Designing a minibinder against a Rubrobacter DUF177 protein

The target is a DUF177 domain-containing protein from Rubrobacter, and the sequence used here may be just one domain of it.

Target sequence: MRHMIQLRRPEAALGEPQEERVELEIGDFDLYGRHHEVRSATAEVSVTRLAQGVYLDLTVLCEIRTLCDRTLEPTVFEARFGDSEYVSRPNDPELYIRDWELDLQEYAERILPTEIPMQVFAPGTEPVGRDRDEDEIDPRWRGLRDIAAGF

The binder is a helical miniprotein of 77 residues.

Starting design: GLRQMLVEIVQLVNEASNLMEPDKQREFLDRFKEVRGVLMSIKSKGEKEKLRIKAEATIEVLKSFLADAEEAARKAQ

This is the structural model for those sequences.
């Protein structure tokens, strides 16, 4: 079931925050060669009515269980992400807002993978960096490095 | 927008790496970690136009890796 948050509630008084706490069901997923179990996902949403729009304060906290990349031991971590924004238009694709409704499920599902670290290590197990021969690198990676240097 | 580009990057990395042999997958992900570090550094500095340009280039390169991985997987059948 989609969880939609109405940002322009008719009962909202100017300046009064309307708060909602939502438990989301986010499915497990595979990313970066390991499995992630989403043990919990909680969203806290505060919407404050203003003269020309709303102030949105959104926080999602997910508890993730996965395996340490070095030891393969279970590791649990928290992914916290969110936005604090003045929303003055009925649509904002960056926030998944359509017609003053925030699609909270889509927000959380789309953003969570970007907050997952590419490598997960148990404390004290982080790898030592190593040099690589530049001649062994696929040239497409070198091309990306050159583009970054030009900016 | 920019957020959608970052979401697409993660999706492409996952799709391409999942089609690779384990040793190649490890090397691919290790190399991408460096690119992601650059993107996150640019993002944290608030340089949105620089991030957009780099993200677009990264997407194109990742699509090339995905195409190669898809072809390799097809030939292994």
């Amino acid at each position: 079931m989609r969880h939609m948050i109405q940002l322009r509630r008719p009962e909202a008084a100017l300046g009064e925050p309307q708060e909602e706490r939502v438990e989301l069901e986010i499915g497990d997923f595979d990313l970066y060669g390991r499995h992630h179990e989403v043990r919990s996902a909680t969203a806290e949403v505060s919407v404050t009515r203003l003269a020309q729009g709303v102030y949105l304060d959104l926080t999602v906290l997910c508890e993730i269980r996965t395996l340490c990349d070095r030891t393969l031991e279970p590791t649990v971590f928290e992914a916290r992400f969110g936005d604090s924004e003045y929303v003055s238009r009925p649509n904002d694709p960056e926030l998944y807002i359509r017609d003053w409704e925030l699609d909270l499920q889509e927000y959380a599902e789309r953003i969570l993978p970007t907050e997952i670290p590419m490598q997960v290590f148990a404390p004290g197990t982080e790898p030592v960096g190593r040099d690589r021969d530049e001649d062994e690198i696929d040239p497409r990676w070198r091309g990306l490095r050159d583009i970054a240097a030009g900016f | 927008g920019l957020r959608q580009m970052l979401v697409e990057i993660v999706q492409l990395v996952n799709e391409a790496s999942n089609l690779m042999e384990p040793d190649k997958q490890r090397e691919f992900l290790d190399r991408f970690k460096e690119v992601r570090g650059v993107l996150m550094s640019i993002k944290s500095k608030g340089e949105k136009e620089k991030l957009r340009i780099k993200a677009e280039a990264t997407i194109e390169v990742l699509k090339s890796f995905l195409a190669d991985a898809e072809e390799a997987a097809r030939k292994a059948q």

The site on the target combines helical residues, including T114, R140, W141 and L144, with strand residues such as L31 and D83 and loop residues such as Y32, E94, M118 and F151. All structures and effects described here come from computational prediction, not from measurement. Substitutions are always in the binder, and each step is made on the best design so far and compared with it.

1. R36H changes helix 2 of the starting design, which has no reliable pose, so R36 has no contacts to describe. With this substitution, the binder is predicted to bind better, and it is kept. H36 packs against the target's M118 and hydrogen bonds to the backbone of its T114. The shorter, polar ring may help seat the helix.

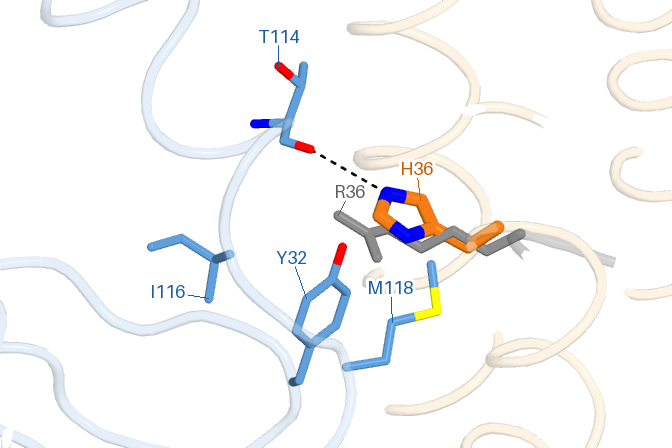
R36H near target residues T114 and M118, with the old side chain gray, the new one orange and the target's residues blue. Each close-up shows one of several predicted models, with close polar atoms joined by dashes; the text goes by what most predictions agree on, which may be fewer bonds.

2. R31G removes a helix 2 side chain that lies against the target's W141. The change is expected to benefit binding and is carried forward. G31 only grazes W141, and the pose shifts. The binder's K33 now meets the target's M118 and Q119, and its E34 forms a salt bridge with the target's R145, while binder residues V13, N14 and R26 lose contacts. The benefit probably comes from this repositioning.

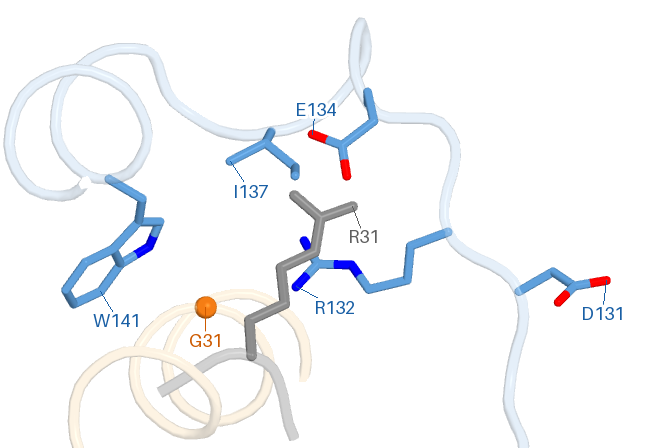
R31G with target residues R132, I137 and W141.

3. K33E and E34K swap two charges on helix 2, where K33 packs on the target's M118 and Q119 and E34 pairs with its R145. For predicted binding, the swap is about neutral, and it is dropped. E33 keeps the packing and adds a hydrogen bond to Q119, whereas K34 brings a positive charge close to R145. The effects may cancel.

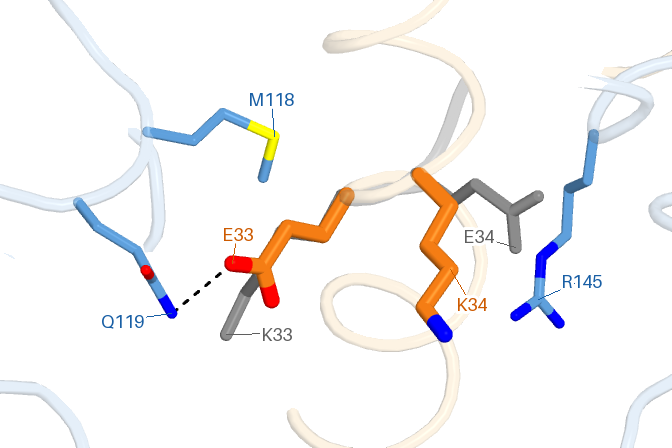
K33E and E34K with target residues M118, Q119 and R145.

4. K33M comes with K50E in helix 3. K33 rests on the target's M118 and Q119, and K50 just reaches its A148 and F151. The computed verdict is a gain, and both are kept. M33 covers the same two residues without a charge, and E50 packs on F151. Either could be responsible.

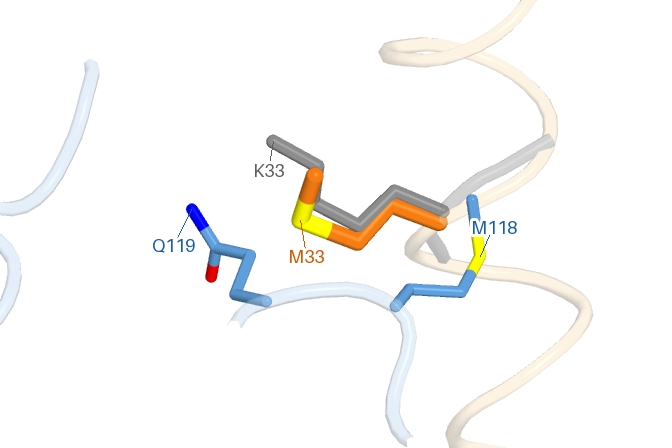
K33M with target residues M118 and Q119.

5. E49A and K54F alter helix 3. E49 has no lasting target contact, while K54 packs on the target's A148 and hydrogen bonds to the backbone of its L144. With both made, the binder is predicted to bind better, so they stay. A49 remains out of contact, F54 packs on the target's L144, A148 and F151, and the binder's I42 also reaches F151. An aromatic ring plausibly suits this nonpolar patch, though F54 is not tested alone.

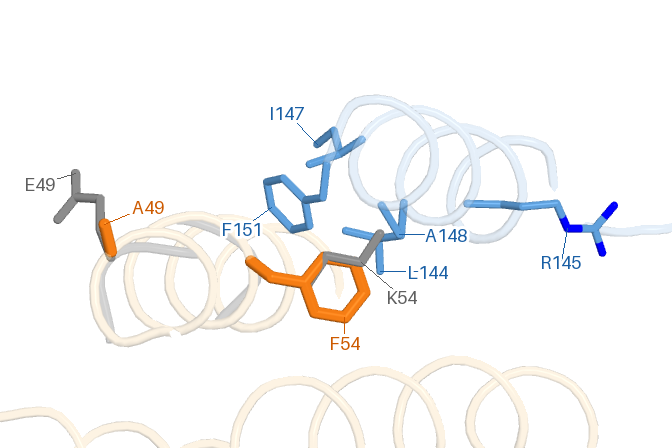
K54F and E49A with target residues L144, A148 and F151.

6. M40Q replaces a helix 2 residue that makes no steady contact with the target. It is likely to be neutral for binding in the model, and M40 stays. Q40 brushes the target's T114, while the binder's V7 loses its contact there. Position 40 seems peripheral.

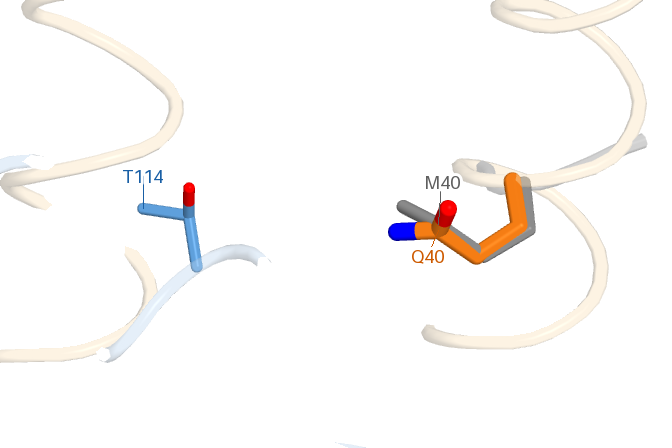
M40Q with target residue T114.

7. V10F in helix 1 is combined with M33K. V10 sits against the target's L31, P113 and T114, and M33 against its M118 and Q119. For predicted binding, the pair is very harmful and is discarded. F10 touches the target's Y32 and T114 but misses L31 and P113, suggesting that the ring is too large for valine's place. K33 keeps the packing and hydrogen bonds to Q119, though it also reverses part of step 4.

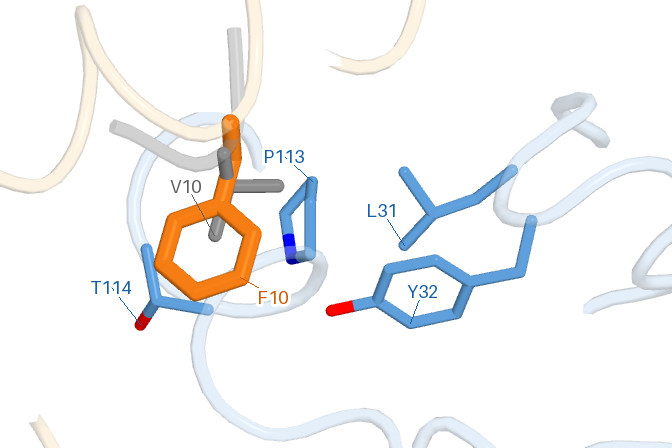
V10F with target residues L31, Y32, P113 and T114.

8. Q4Y, V7L, F28E and A57L span all three helices. Q4 contacts the target's E94 and Y96, V7 its T114 and F28 its W141, while A57 lies at the edge of its L144 and I147. The computed verdict is a large loss, and none is kept. The binder no longer has a dependable pose. Replacing the ring beside W141 with a charge is one possible cause, but the four effects cannot be separated.

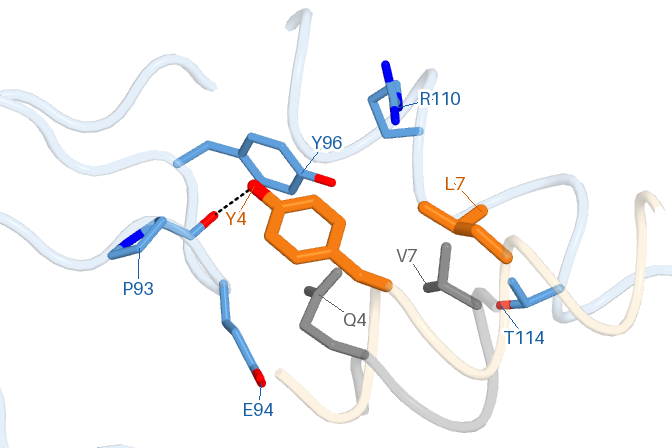
Q4Y and V7L with target residues E94, Y96, R110 and T114.

9. Q4M changes a helix 1 glutamine that packs on the target's E94 and hydrogen bonds to its Y96. With methionine here, the binder is expected to bind about equally well, and Q4 stays. M4 keeps the packing but gives up the hydrogen bond, which therefore seems dispensable.

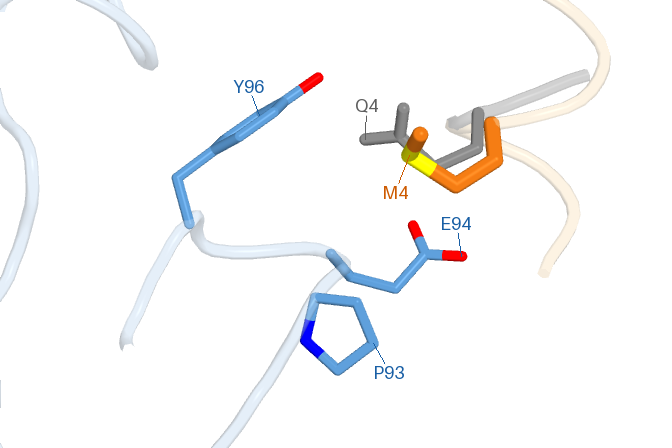
Q4M with target residues P93, E94 and Y96.

10. F32K and M33N change neighbors on helix 2. F32 spans the target's M118 and W141, and M33 lies on its M118 and Q119. The pair is predicted to be strongly detrimental to binding and is set aside. K32 reaches only M118, and N33 retains just a hydrogen bond to Q119. These polar side chains probably leave the nonpolar surface poorly covered.

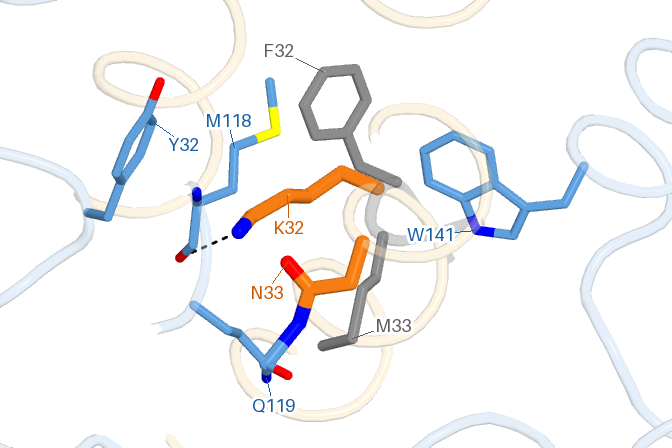
F32K and M33N with target residues M118, Q119 and W141.

11. R3M replaces a helix 1 arginine that forms a salt bridge with the target's D83, hydrogen bonds to the backbone of its G82 and packs on its I111. For modelled binding, this is harmful, and R3 stays. M3 still packs on I111 and now contacts the target's E94, but the bonds to G82 and D83 are gone. Losing them may account for the cost in this setting.

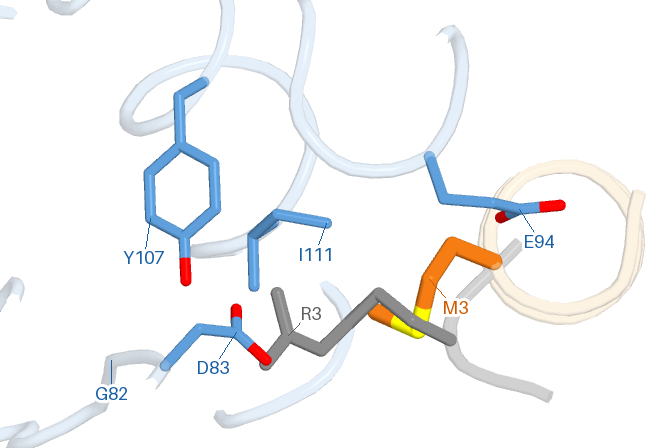
R3M with target residues G82, D83, E94 and I111.

12. V10L and V61R replace two valines. V10 touches the target's L31, P113 and T114, and V61, in helix 3, touches its R140, W141 and L144. The computed verdict is a loss, so both valines remain. L10, like F10 earlier, trades the target's L31 for Y32. R61 hydrogen bonds to the backbone of R140 but loses W141. Both places may prefer a compact nonpolar side chain.

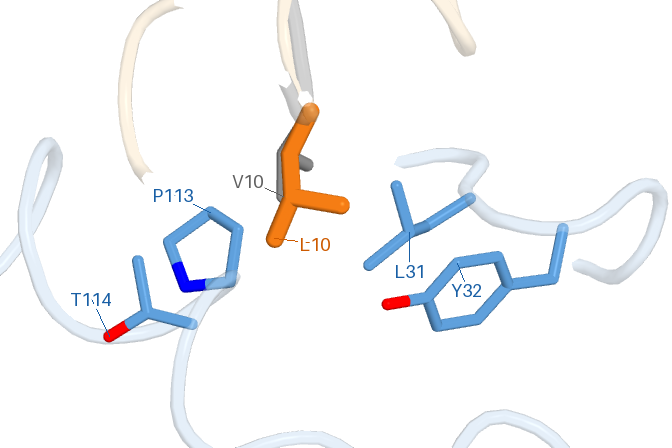
V10L with target residues L31, Y32, P113 and T114.

13. L6Q, L29V, A57F and F65A are made together. L6 grazes the target's T114, L29 packs on its Y32, A57 skirts its L144 and I147, and F65, in helix 3, rests on its D138, R140 and W141. With these changes, the binder is predicted to bind far worse, and all are dropped. Q6, V29 and F57 pack on the target's T114, Y32 and I147 respectively, but A65 hardly reaches R140, and the binder's K43 loses a salt bridge to the target's E115. The missing ring at 65 is one suspect among several.

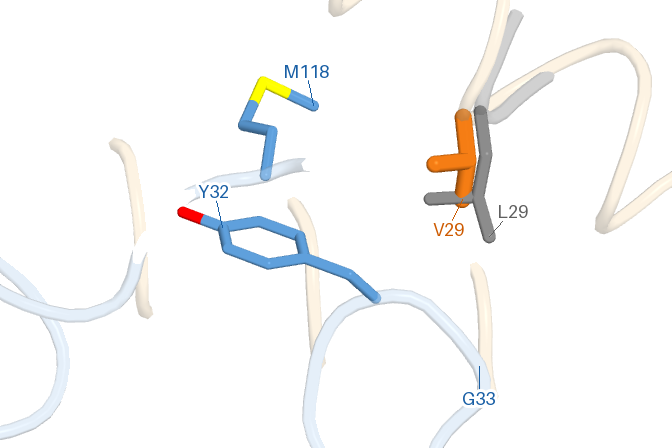
L29V with target residues Y32, G33 and M118.

14. F65D alone replaces the ring lying on the target's D138, R140 and W141. It is expected to be strongly detrimental to binding and is not kept. D65 forms a salt bridge with R140 but no longer packs on the three residues. An exposed charge pair apparently cannot make up for that broad contact.

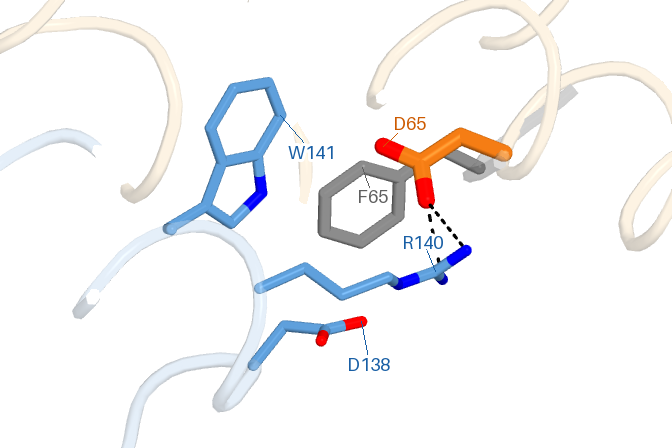
F65D with target residues D138, R140 and W141.

15. I53V, at a helix 3 residue touching the target's F151, is combined with F65D, which again removes the ring from the target's D138, R140 and W141. For predicted binding, the pair is very harmful and is discarded. V53 still touches F151, and D65 again pairs with R140. Since F65D causes a large loss by itself, little can be learned about I53V.

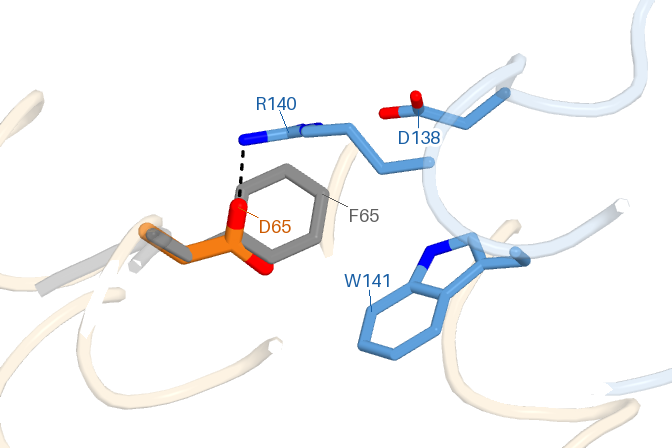
F65D with target residues D138, R140 and W141.

16. G1A accompanies R3M. The backbone of G1, at the binder's tip, hydrogen bonds to the target's E94, and R3 engages its G82, D83 and I111. The computed verdict is roughly neutral, and the best design so far stands. A1 barely reaches E94, and M3 keeps only I111. The contacts do not explain why R3M is tolerated here, so the arginine's value seems to depend on context.

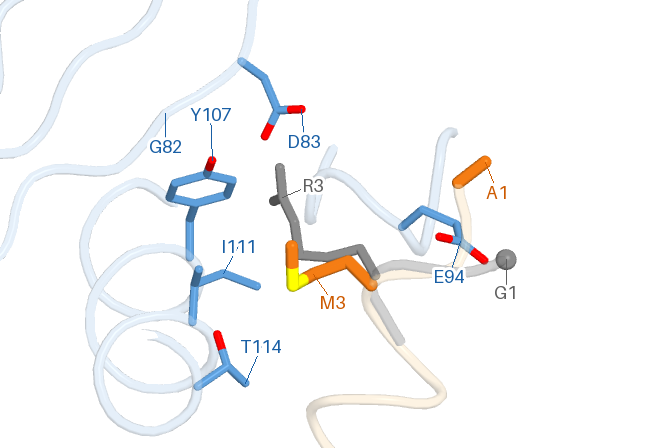
R3M and G1A with target residues G82, D83, E94 and I111.

17. M33Q and F65V alter the residues that cover the target's M118 and Q119 and its D138, R140 and W141, respectively. With both made, the binder is predicted to bind worse, so neither is kept. Q33 preserves the packing and adds a hydrogen bond to Q119, while V65 touches only R140. The reduced coverage at 65 fits the earlier losses, although Q33 may contribute.

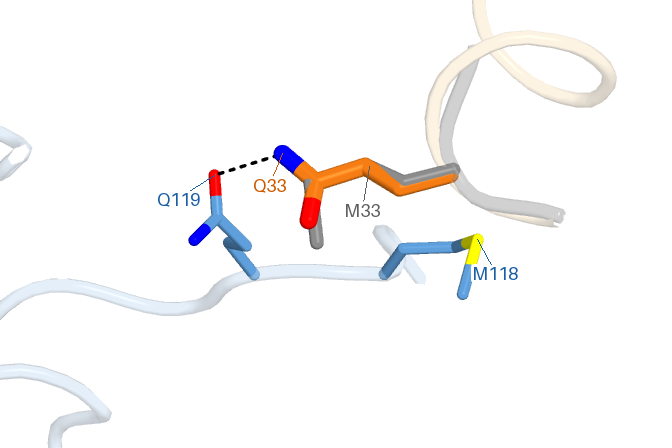
M33Q with target residues M118 and Q119.

18. S64A removes a helix 3 hydroxyl that hydrogen bonds to the target's R140. The model suggests this is detrimental to binding, and S64 stays. A64 makes only slight contact with R140. Because little else changes, the hydrogen bond is probably useful.

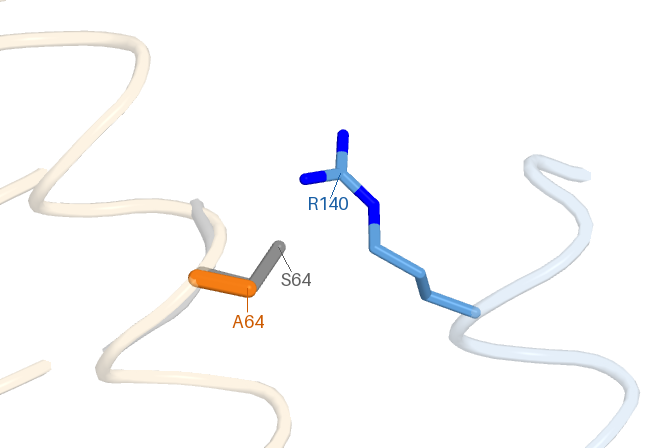
S64A with target residue R140.

19. L2W and Q4M in helix 1 join V35T and I42L in helix 2. L2 grazes the target's E94, Q4 contacts its E94 and Y96, V35 packs on its W141 and L144, and I42 on its F151. For predicted binding, the set is beneficial, and all four are kept. W2, T35 and L42 have much the same contacts as before. M4 packs on the target's P93 and E94 and makes a backbone hydrogen bond to E94. The binder's R3 leaves the target's I111 and gains salt bridges to its E85 and E94. This rearrangement may explain the gain, but no single substitution can be credited, and Q4M alone is neutral in step 9.

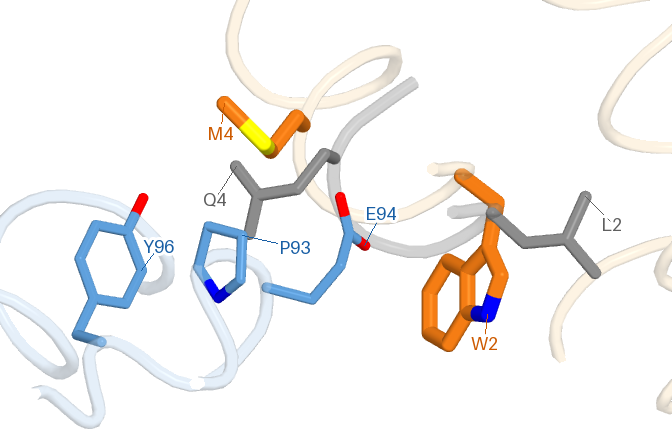
Q4M and L2W with target residues P93, E94 and Y96.

The best design overall comes from step 19 and carries L2W, Q4M, R31G, K33M, V35T, R36H, I42L, E49A, K50E and K54F. Its modelled interface is confident, and it is predicted to bind far better than the starting design.

Final design: GWRMMLVEIVQLVNEASNLMEPDKQREFLDGFMETHGVLMSLKSKGEKAELRIFAEATIEVLKSFLADAEEAARKAQ

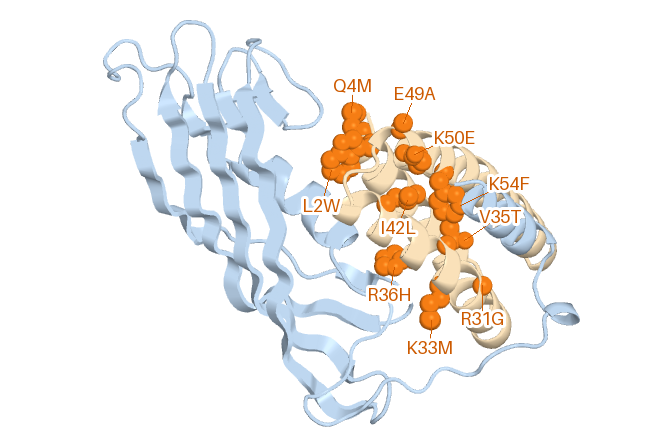
The final complex, with the target pale blue, the binder pale orange and side chains that differ from the start as orange spheres.

The predictions favor a binder that covers the target's nonpolar surface. Around the target's W141, they favor phenylalanine at binder positions 28, 32 and 65, with a compact valine at 61. The evidence is firmest at 65, while the other three are changed only in combination. They also favor F54 against the target's L144, A148 and F151, M33 and H36 against its M118, a small V10 beside its L31, P113 and T114, and glycine over arginine at binder position 31.

Among polar contacts, the predictions favor the binder's S64 bonding to the target's R140 and, less consistently, its R3 facing the target's acidic D83, E85 and E94. They disfavor designs that enlarge the side chain at binder position 10, shrink the one at 65, or exchange an interface ring for a charge, even when that charge can form a salt bridge.